Binder design against spermatogenesis-associated protein 4

The target was spermatogenesis-associated protein 4, from Cnidaria.

Target sequence: MAHVLPREVLKWLQSLELSYPIHNSKRDFSNGYLIAEIFSWYYPQEIQIHMFQNGKSIESKISNWSLLQKLFNRLAFNIPKEEIDATIHCKSGAAVLLLQRIYMTLTQRSVPAFVESDIDF

Starting minibinder sequence: MLSPEEKAARRARLEARYAALWAELRAIAEAMGLPPTQSAVIRIMIAIGQPDGGELAEEFERLQNNPHLREFERVKRRVIRVRRALRELNR

Predicted structure:
């Protein structure tokens, strides 16, 4: 319950024409594919979605997150490594926290319920 | 099944079309009175996707009467088709 996507973040995700439904945020964002798809809308010349794999294998996760971390470095999008690792490992609340950070950075809007002290990995 | 050379040629054509469609969307944003930037294009796309009173409700209300909105939506659909084609090419 405490790790549910805020309504404004969920509406934003739904408006981005993502290729796969979000049923379980911690599982669905673990391999990095949907995160890459979000950034590919905002930076279509910096990231090409066809370079990413929506697979469950460790190879897919490693490949996707390696490309994402290079992108984050180029964009100066600073995400703590601990949050990335927690997302990869499906830790409770990790994907929700990461998506809130992405939402605020990409849309320049706030998330009223965002509390950094909820980060507990 | 396409050869590696045929796949590369098709990818290049799709990528060129993709870039041209994004440039078209930026031009449409400019015609709507917004900056011709990726940020402005995505803000229009998000506003269209939240017609029922999200944070962008006022923005959507202004956009729904813009004469260029139908053109924007048409080109956006073509972007989606090209994205799908590029993904299918790499399966």
């Amino acid at each position: 319950m405490a790790h549910v996507l805020p309504r404004e973040v969920l509406k934003w995700l739904q408006s981005l024409e993502l290729s796969y439904p979000i049923h379980n945020s911690k599982r669905d964002f673990s391999n990095g594919y949907l995160i890459a798809e979000i950034f590919s809308w905002y930076y279509p010349q910096e990231i090409q979605i066809h370079m990413f794999q929506n697979g469950k294998s460790i190879e897919s996760k490693i490949s996707n997150w390696s490309l994402l971390q290079k992108l984050f470095n180029r964009l100066a999008f600073n995400i703590p490594k601990e949050e990335i690792d927690a997302t990869i490992h499906c830790k409770s609340g990790a994907a929700v926290l990461l998506l809130q950070r992405i939402y605020m950075t990409l849309t320049q809007r706030s998330v009223p319920a965002f509390v950094e002290s909820d980060i507990d990995f | 099944m396409l050869s590696p050379e045929e796949k590369a040629a098709r990818r290049a054509r799709l990528e060129a079309r993709y870039a041209a469609l994004w440039a078209e969307l930026r031009a449409i944003a400019e015609a709507m009175g917004l900056p011709p930037t990726q940020s402005a294009v995505i803000r229009i796309m998000i506003a269209i996707g939240q017609p029922d009173g999200g944070e962008l409700a006022e923005e959507f209300e202004r956009l729904q009467n813009n004469p260029h909105l139908r053109e924007f939506e048409r080109v956006k659909r073509r972007v989606i088709r090209v994205r799908r084609a590029l993904r299918e090419l790499n399966r």

All structures and binding effects described here were computed, not measured.

The first trial made Ile46Val, Gln50Asn and Leu56Asp in the binder, whose original residues lay against target Trp12, Lys11 and Arg109, respectively. The set was likely an improvement, and it became the working design, the basis for further substitutions. Val46 and Asn50 kept the same partners, while Asp56 formed a salt bridge with target Arg109. Pairing that positive charge with a carboxylate may have helped, although the substitutions were not tested separately.

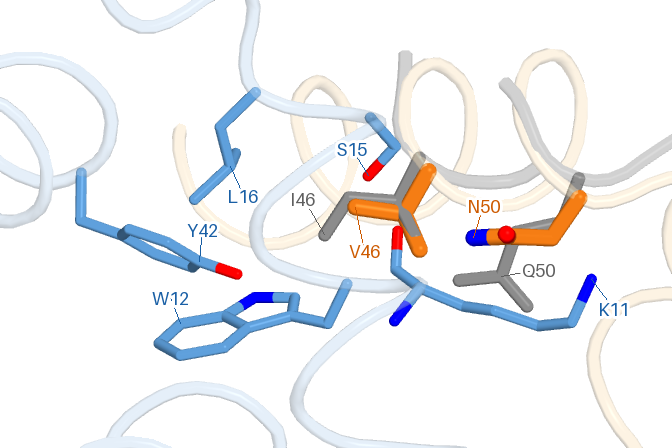
Ile46Val and Gln50Asn near target Lys11, Trp12 and Ser15, with old side chains gray, new ones orange and target residues blue. In every panel, a dashed line is a polar contact in that particular model; the description keeps to bonds found in a majority of the models.

Trial 2 combined Trp22Phe, Arg43Ala and Val46Gln. In the first helix, Trp22 had rested on target Trp41 and Pro44; in the second, Arg43 had no steady partner and Val46 met target Trp12. Against the working design, the variant lost on predicted affinity. Phe22 kept its contacts, but Gln46 moved to target Ser15, and binder Glu55 and Asp56 lost their salt bridges to target Arg109. Either loss could have contributed.

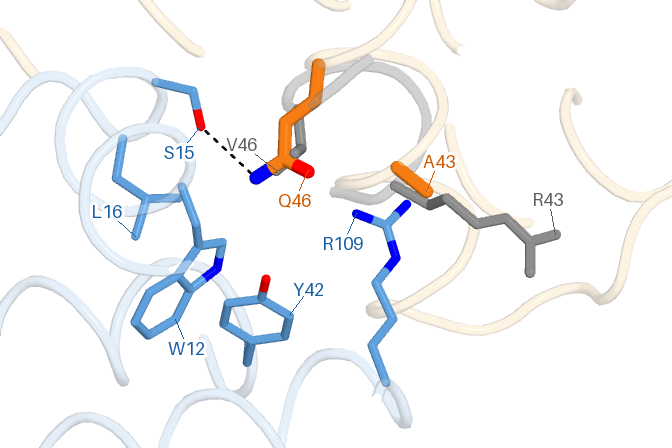
Val46Gln and Arg43Ala with target Trp12, Ser15 and Arg109.

Trial 3 introduced Ile42Val, Val46Ser and Asn90Ile, where the old residues touched target Trp41 and Tyr42, Trp12, and His50, respectively. Under these substitutions, predicted binding was much worse. Val42 and Ile90 retained their partners, whereas Ser46 left target Trp12 and hydrogen-bonded to Ser15. Together with trial 2, this suggested that position 46 needed a nonpolar group against the tryptophan ring.

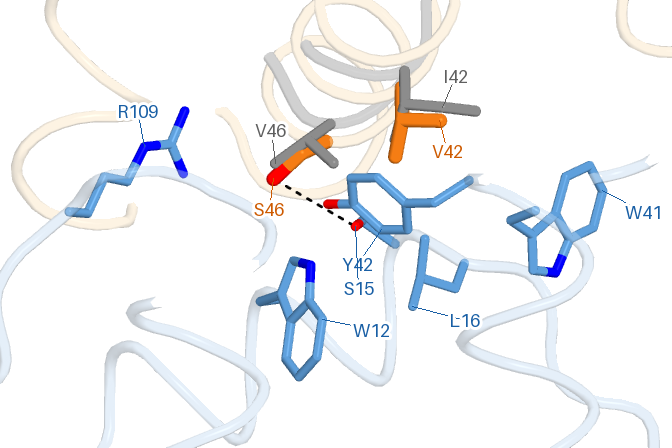
Ile42Val and Val46Ser near target Trp12, Ser15, Trp41 and Tyr42.

Trial 4 made Ala19Ile, Glu55Met and Glu59Asp. Ala19 had grazed target Gln45; in the third helix, Glu55 had a salt bridge to target Arg109, which Glu59 only brushed. The combination was likely a large setback. Ile19 settled against target Gln45, but neutral Met55 could not pair with Arg109, and binder Asp56 lost its bridge too. New hydrogen bonds elsewhere apparently did not make up for these losses.

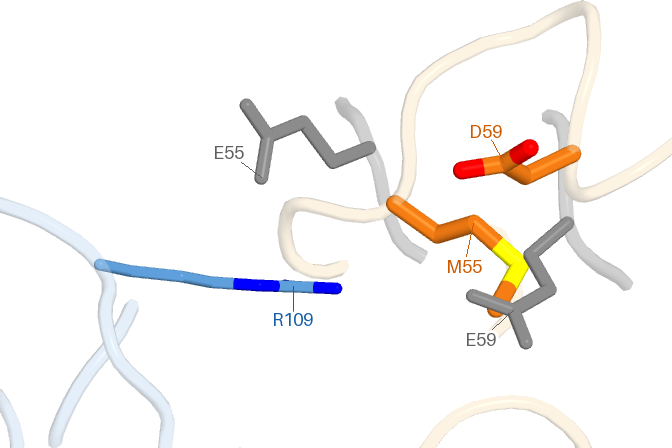
Glu55Met and Glu59Asp beside target Arg109.

Trial 5 tested Gln38Phe, Met45Ile and Arg83Leu. Loop residue Gln38 had hydrogen-bonded to the backbone of target Trp41 and lain against Tyr42 and Pro44. Met45 and Arg83 both contacted target Trp41, with Arg83, in the fourth helix, also hydrogen-bonding to Ser40. The variant fell far behind the working design on predicted affinity. No reliable bound structure emerged, so the cause was uncertain, though neither phenylalanine nor leucine could supply the former hydrogen bonds.

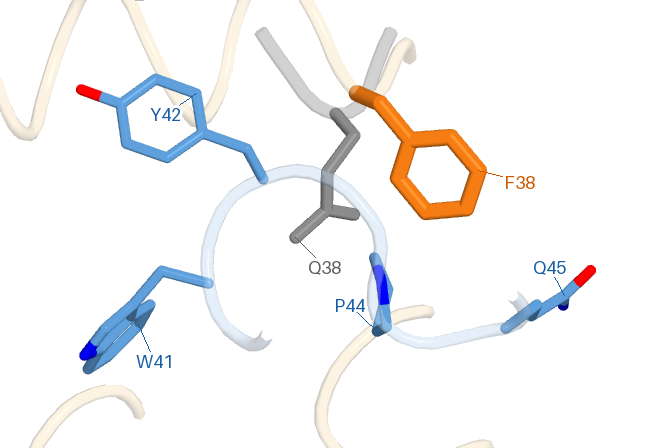
Gln38Phe with target Trp41, Tyr42 and Pro44.

Trial 6 brought together Ile42Val, Asp52Arg and Asp56Glu. Ile42 had sat against target Trp41 and Tyr42, while Asp52 and Asp56 formed salt bridges with target Lys11 and Arg109, respectively. With these substitutions, modelled binding was weaker. Val42 touched only target Tyr42, Arg52 found no steady partner, and Glu56 lost its bridge despite keeping its charge. Reach, as well as charge, may therefore have mattered.

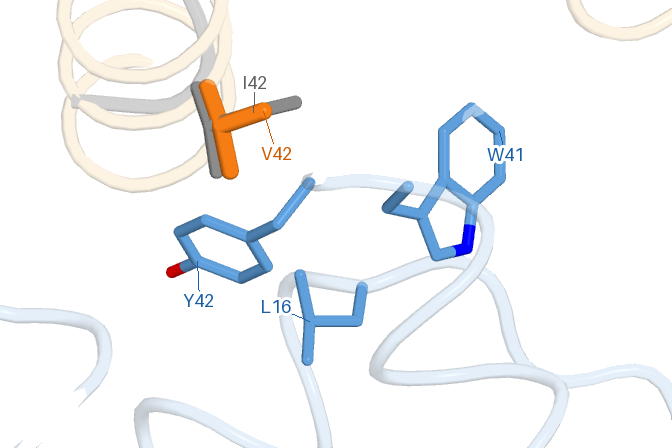
Ile42Val beside target Leu16, Trp41 and Tyr42.

Trial 7 made Asp56Arg, Val79Trp and Arg83Leu. Asp56 had paired with target Arg109, Val79 had skimmed target Trp41, and Arg83 had engaged target Ser40 and Trp41. This was likely a major setback. The model could not place the binder with confidence. Charge repulsion at 56, crowding at 79 and a missing hydrogen bond at 83 were all possible causes.

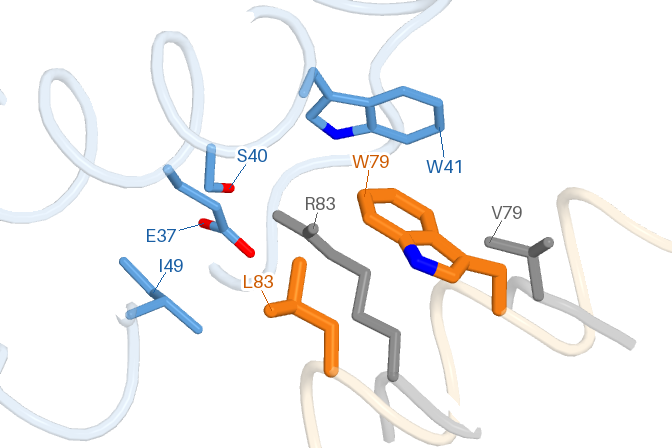
Arg83Leu and Val79Trp near target Glu37, Ser40 and Trp41.

Trial 8 combined Glu59Tyr, Arg83Lys and Asn90Gln. Glu59 had been at the fringe of target Arg109, Arg83 against Ser40 and Trp41, and Asn90 against His50. Compared with the working design, the variant had lower predicted affinity. Tyr59 made no steady contact, and Gln90 stayed on target His50. Lys83 kept target Trp41 but not the hydrogen bond to Ser40, hinting that positive charge alone could not replace arginine's broad guanidinium group.

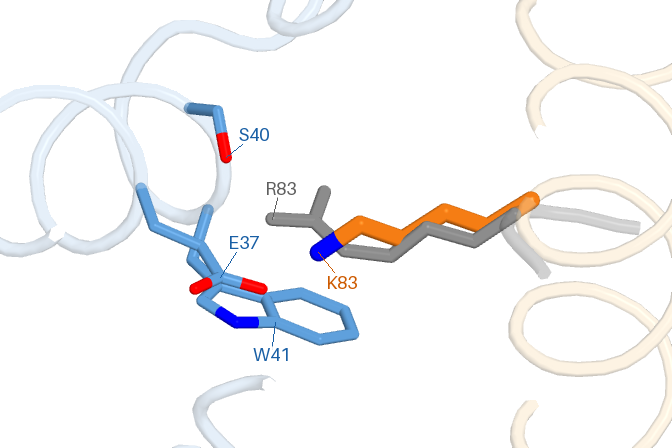
Arg83Lys with target Glu37, Ser40 and Trp41.

Trial 9 introduced Gln38Asn, Ile42Val and Ile80Leu. Gln38 had contacted the target's Trp41 backbone, Tyr42 and Pro44, Ile42 its Trp41 and Tyr42, and Ile80 its Glu17. Under these substitutions, predicted binding was better, and all were carried forward. Asn38 retained only target Pro44, and Val42 kept its partners. Leu80 now reached target Trp41 as well as Glu17, binder Val79 closed onto Trp41, and binder Lys76 regained a salt bridge to Glu17. Fuller packing around the tryptophan was a plausible reason.

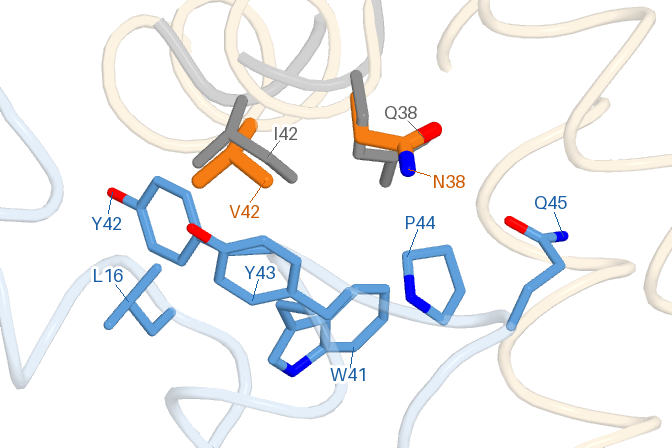
Gln38Asn and Ile42Val near target Trp41, Tyr42 and Pro44.

Trial 10 paired Trp22Tyr with the reversions Asn38Gln and Val42Ile. Trp22 had touched target Trp41 and Pro44, Asn38 target Pro44, and Val42 target Trp41 and Tyr42. The set was likely a large step backward. Tyr22 and Ile42 kept those partners, and Gln38 recovered its hydrogen bond. Binder Met45 and Arg87 slipped off target Glu17 and His50, respectively, but the contacts did not explain so large a decline.

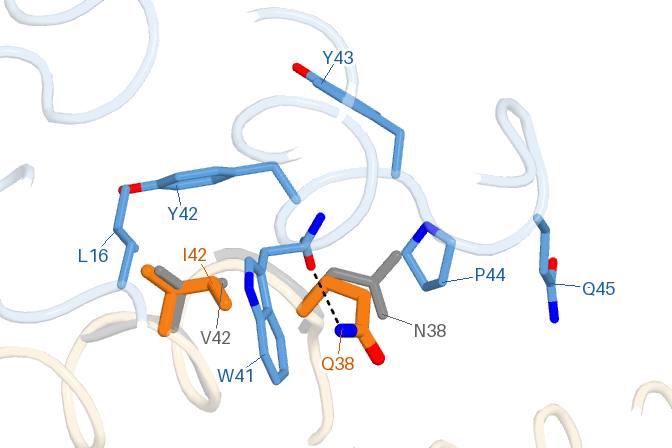
Asn38Gln and Val42Ile near target Trp41, Tyr42 and Pro44.

Trial 11 made Trp22Phe, Ser39Ala and Met45Ile. Trp22 had lain on target Trp41 and Pro44, Ser39 had grazed target Tyr42, and Met45 had spanned target Leu16, Glu17 and Trp41. The variant won on predicted affinity and became the working design. Phe22 and Ile45 kept only target Trp41, while Ala39 packed against Tyr42 and binder Asn38 hydrogen-bonded to that tyrosine's backbone. A closer fit there may have helped. Trp22Phe and Met45Ile had each appeared in losing sets, showing how little a group's outcome said about any one member.

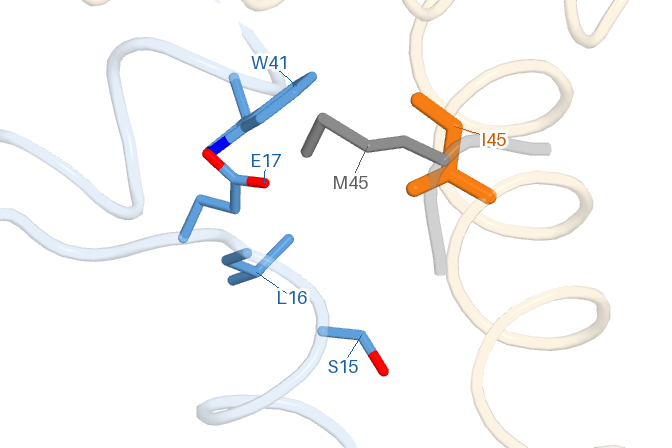
Met45Ile with target Leu16, Glu17 and Trp41.

Trial 12 tested Asn38Phe, Leu80Phe and Arg83Tyr. Asn38 had engaged target Tyr42, Leu80 target Glu17 and Trp41, and Arg83 target Ser40 and Trp41. With these substitutions, computed binding was far worse. No dependable complex was obtained. The new rings might have crowded this surface, and phenylalanine at 38 could not donate a side-chain hydrogen bond.

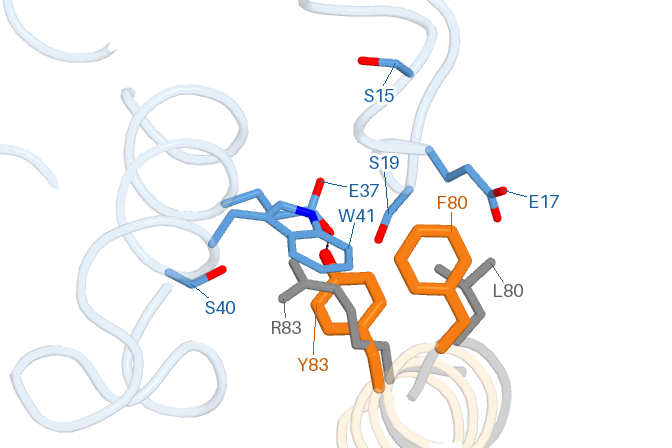
Arg83Tyr and Leu80Phe near target Glu17, Ser40 and Trp41.

Trial 13 combined Arg43Gln, Glu55Tyr and Val79Met. Arg43 had been close to the like-charged target Arg109, Glu55 had a salt bridge to it, and Val79 touched target Trp41. The result was likely a wash, and the working design was kept. Gln43 removed the like-charge pairing, and Met79 stayed on target Trp41. Tyr55 packed against target Glu8, Tyr103 and Arg109, hydrogen-bonding to the latter two, while binder Glu59 took up a bridge to Arg109. These gains may have offset the lost Glu55 bridge.

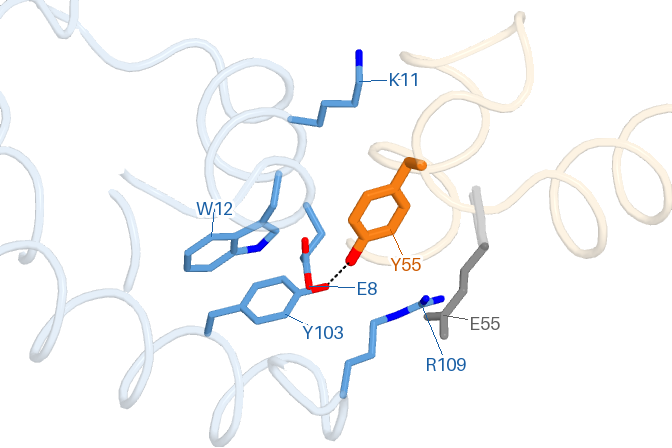
Glu55Tyr with target Glu8, Tyr103 and Arg109, the old binder laid onto the new pose.

Trial 14 introduced Tyr18Trp, Asn50Asp and Arg83Tyr. Tyr18 had rested on target Pro44, Asn50 had touched target Lys11 and hydrogen-bonded to Ser15, and Arg83 had engaged target Ser40 and Trp41. Against the working design, the variant lost heavily on predicted affinity. Trp18 kept its partner, and Asp50 traded its hydrogen bond for a salt bridge with target Lys11. Tyr83 left its predecessor's partners to hydrogen-bond with target Glu37, which lost its bridge to binder Arg87. The new polar contacts seemed poor replacements for the old.

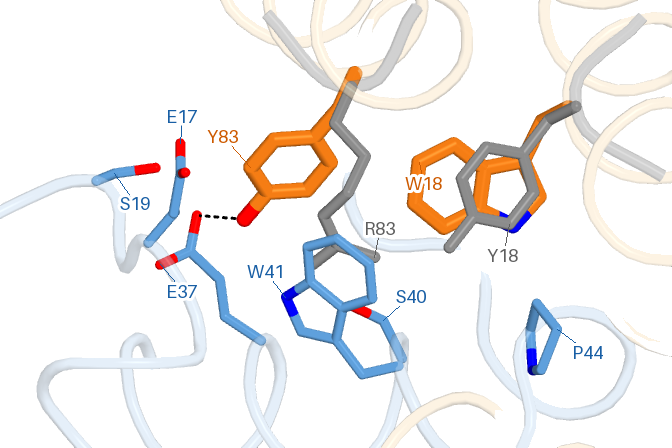
Arg83Tyr and Tyr18Trp with target Glu37, Ser40, Trp41 and Pro44.

Trial 15 made Arg11Gln, Asn50Lys and Arg84Gln. Arg11 had contacted target His50, Asn50 target Lys11 and Ser15, and Arg84 had a salt bridge to target Glu17. Under these substitutions, predicted binding was worse. Gln11 gained a hydrogen bond to target His50, but Gln84 lost its partner, and Lys50 gave up target Ser15 while bringing positive charge near Arg109. Binder Asn38 and Ala39 also left target Tyr42, so the cost may have been spread across the interface.

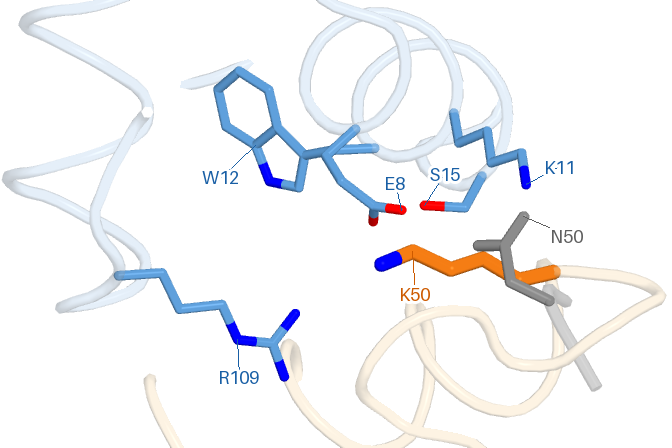
Asn50Lys near target Lys11, Ser15 and Arg109.

Trial 16 tested Arg43Ala, Asn50Trp and Arg91Tyr. Arg43 had sat near target Arg109, Asn50 against target Lys11 and Ser15, and terminal Arg91 had no steady partner. The combination was likely a severe setback. Ala43 made no lasting contact, and Tyr91 hydrogen-bonded to target Tyr20. Trp50 kept target Lys11 but, like aspartate and lysine before it, lost Ser15, suggesting that this hydrogen bond mattered. Binder Arg84 also lost its bridge to target Glu17.

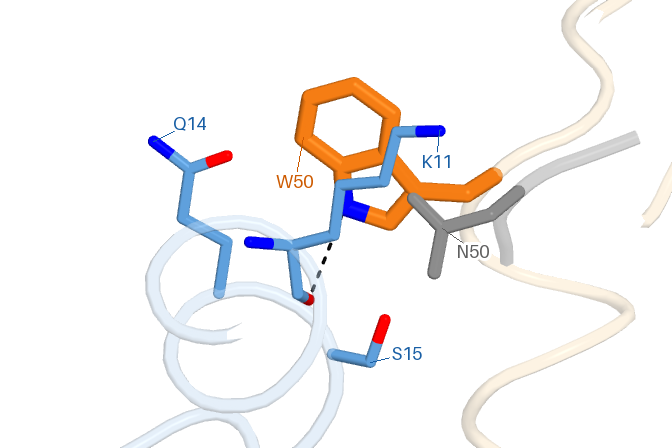
Asn50Trp beside target Lys11, Gln14 and Ser15.

Trial 17 combined Leu80Phe, Arg83Tyr and Arg91Tyr. Leu80 had contacted target Glu17 and Trp41, Arg83 target Ser40 and Trp41, and Arg91 nothing consistently. The variant trailed the working design by a wide margin in predicted affinity. Phe80 kept its partners, and Tyr91 only brushed target Tyr20. As in trial 14, Tyr83 turned to target Glu37 and binder Arg87 lost its bridge there, making the tyrosine at 83 the leading suspect.

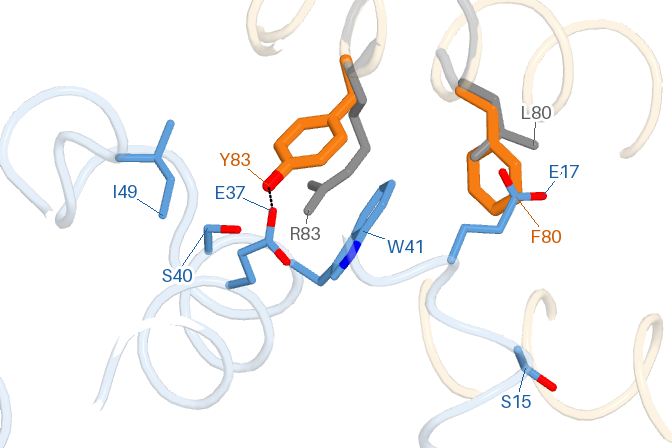
Arg83Tyr and Leu80Phe with target Glu17, Glu37, Ser40 and Trp41.

Trial 18 made Phe22Met, Leu80Met and Arg83Met. Each old residue had lain against target Trp41, with Leu80 also touching Glu17 and Arg83 hydrogen-bonding to Ser40. With the methionines, modelled binding was weaker. The packing partners were retained, but the hydrogen bond to target Ser40 disappeared. Its loss, and the greater flexibility at 22 and 80, may have contributed.

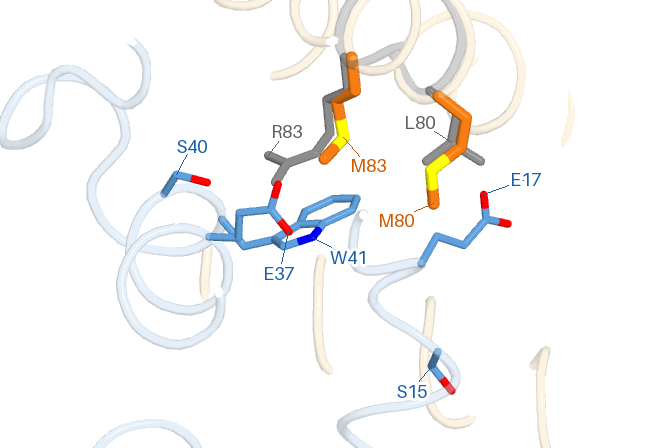
Leu80Met and Arg83Met near target Glu17, Ser40 and Trp41.

The best design overall came from trial 11 and carried the substitutions of trials 1, 9 and 11. It was predicted to bind far better than the starting design, with a confidently modelled interface.

Final sequence: MLSPEEKAARRARLEARYAALFAELRAIAEAMGLPPTNAAVVRIIVAIGNPDGGEDAEEFERLQNNPHLREFERVKRRVLRVRRALRELNR

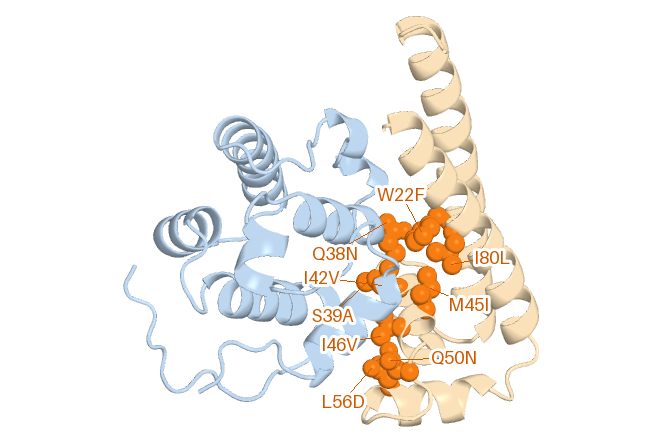
The whole final complex, with the target pale blue, the binder pale orange and side chains that differ from the start as orange spheres.

The predictions favored a nonpolar surround for target Trp41, supplied by binder Phe22, Val42, Ile45, Val79 and Leu80. Beside these, binder Arg83 both packed on the ring and hydrogen-bonded to target Ser40. Every set that replaced this arginine lost that bond or a reliable pose and fared worse, although the position was never varied alone. Target Tyr42 was served by compact residues, binder Asn38 and Ala39, and target Trp12 by nonpolar Val46, with neighboring Asn50 hydrogen-bonding to target Ser15.

Around these contacts, the predictions favored complementary charge: binder Glu55 and Asp56 for target Arg109, and binder Arg84 and Arg87 for target Glu17 and Glu37, respectively. Tyrosine at 55 appeared tolerable when another acid paired with Arg109. The choices to avoid, judging from grouped substitutions, were polar residues at binder position 46, phenylalanine at 38, charged or bulky residues at 50, positive charge at 52 or 56, and any of the tested replacements for Arg83.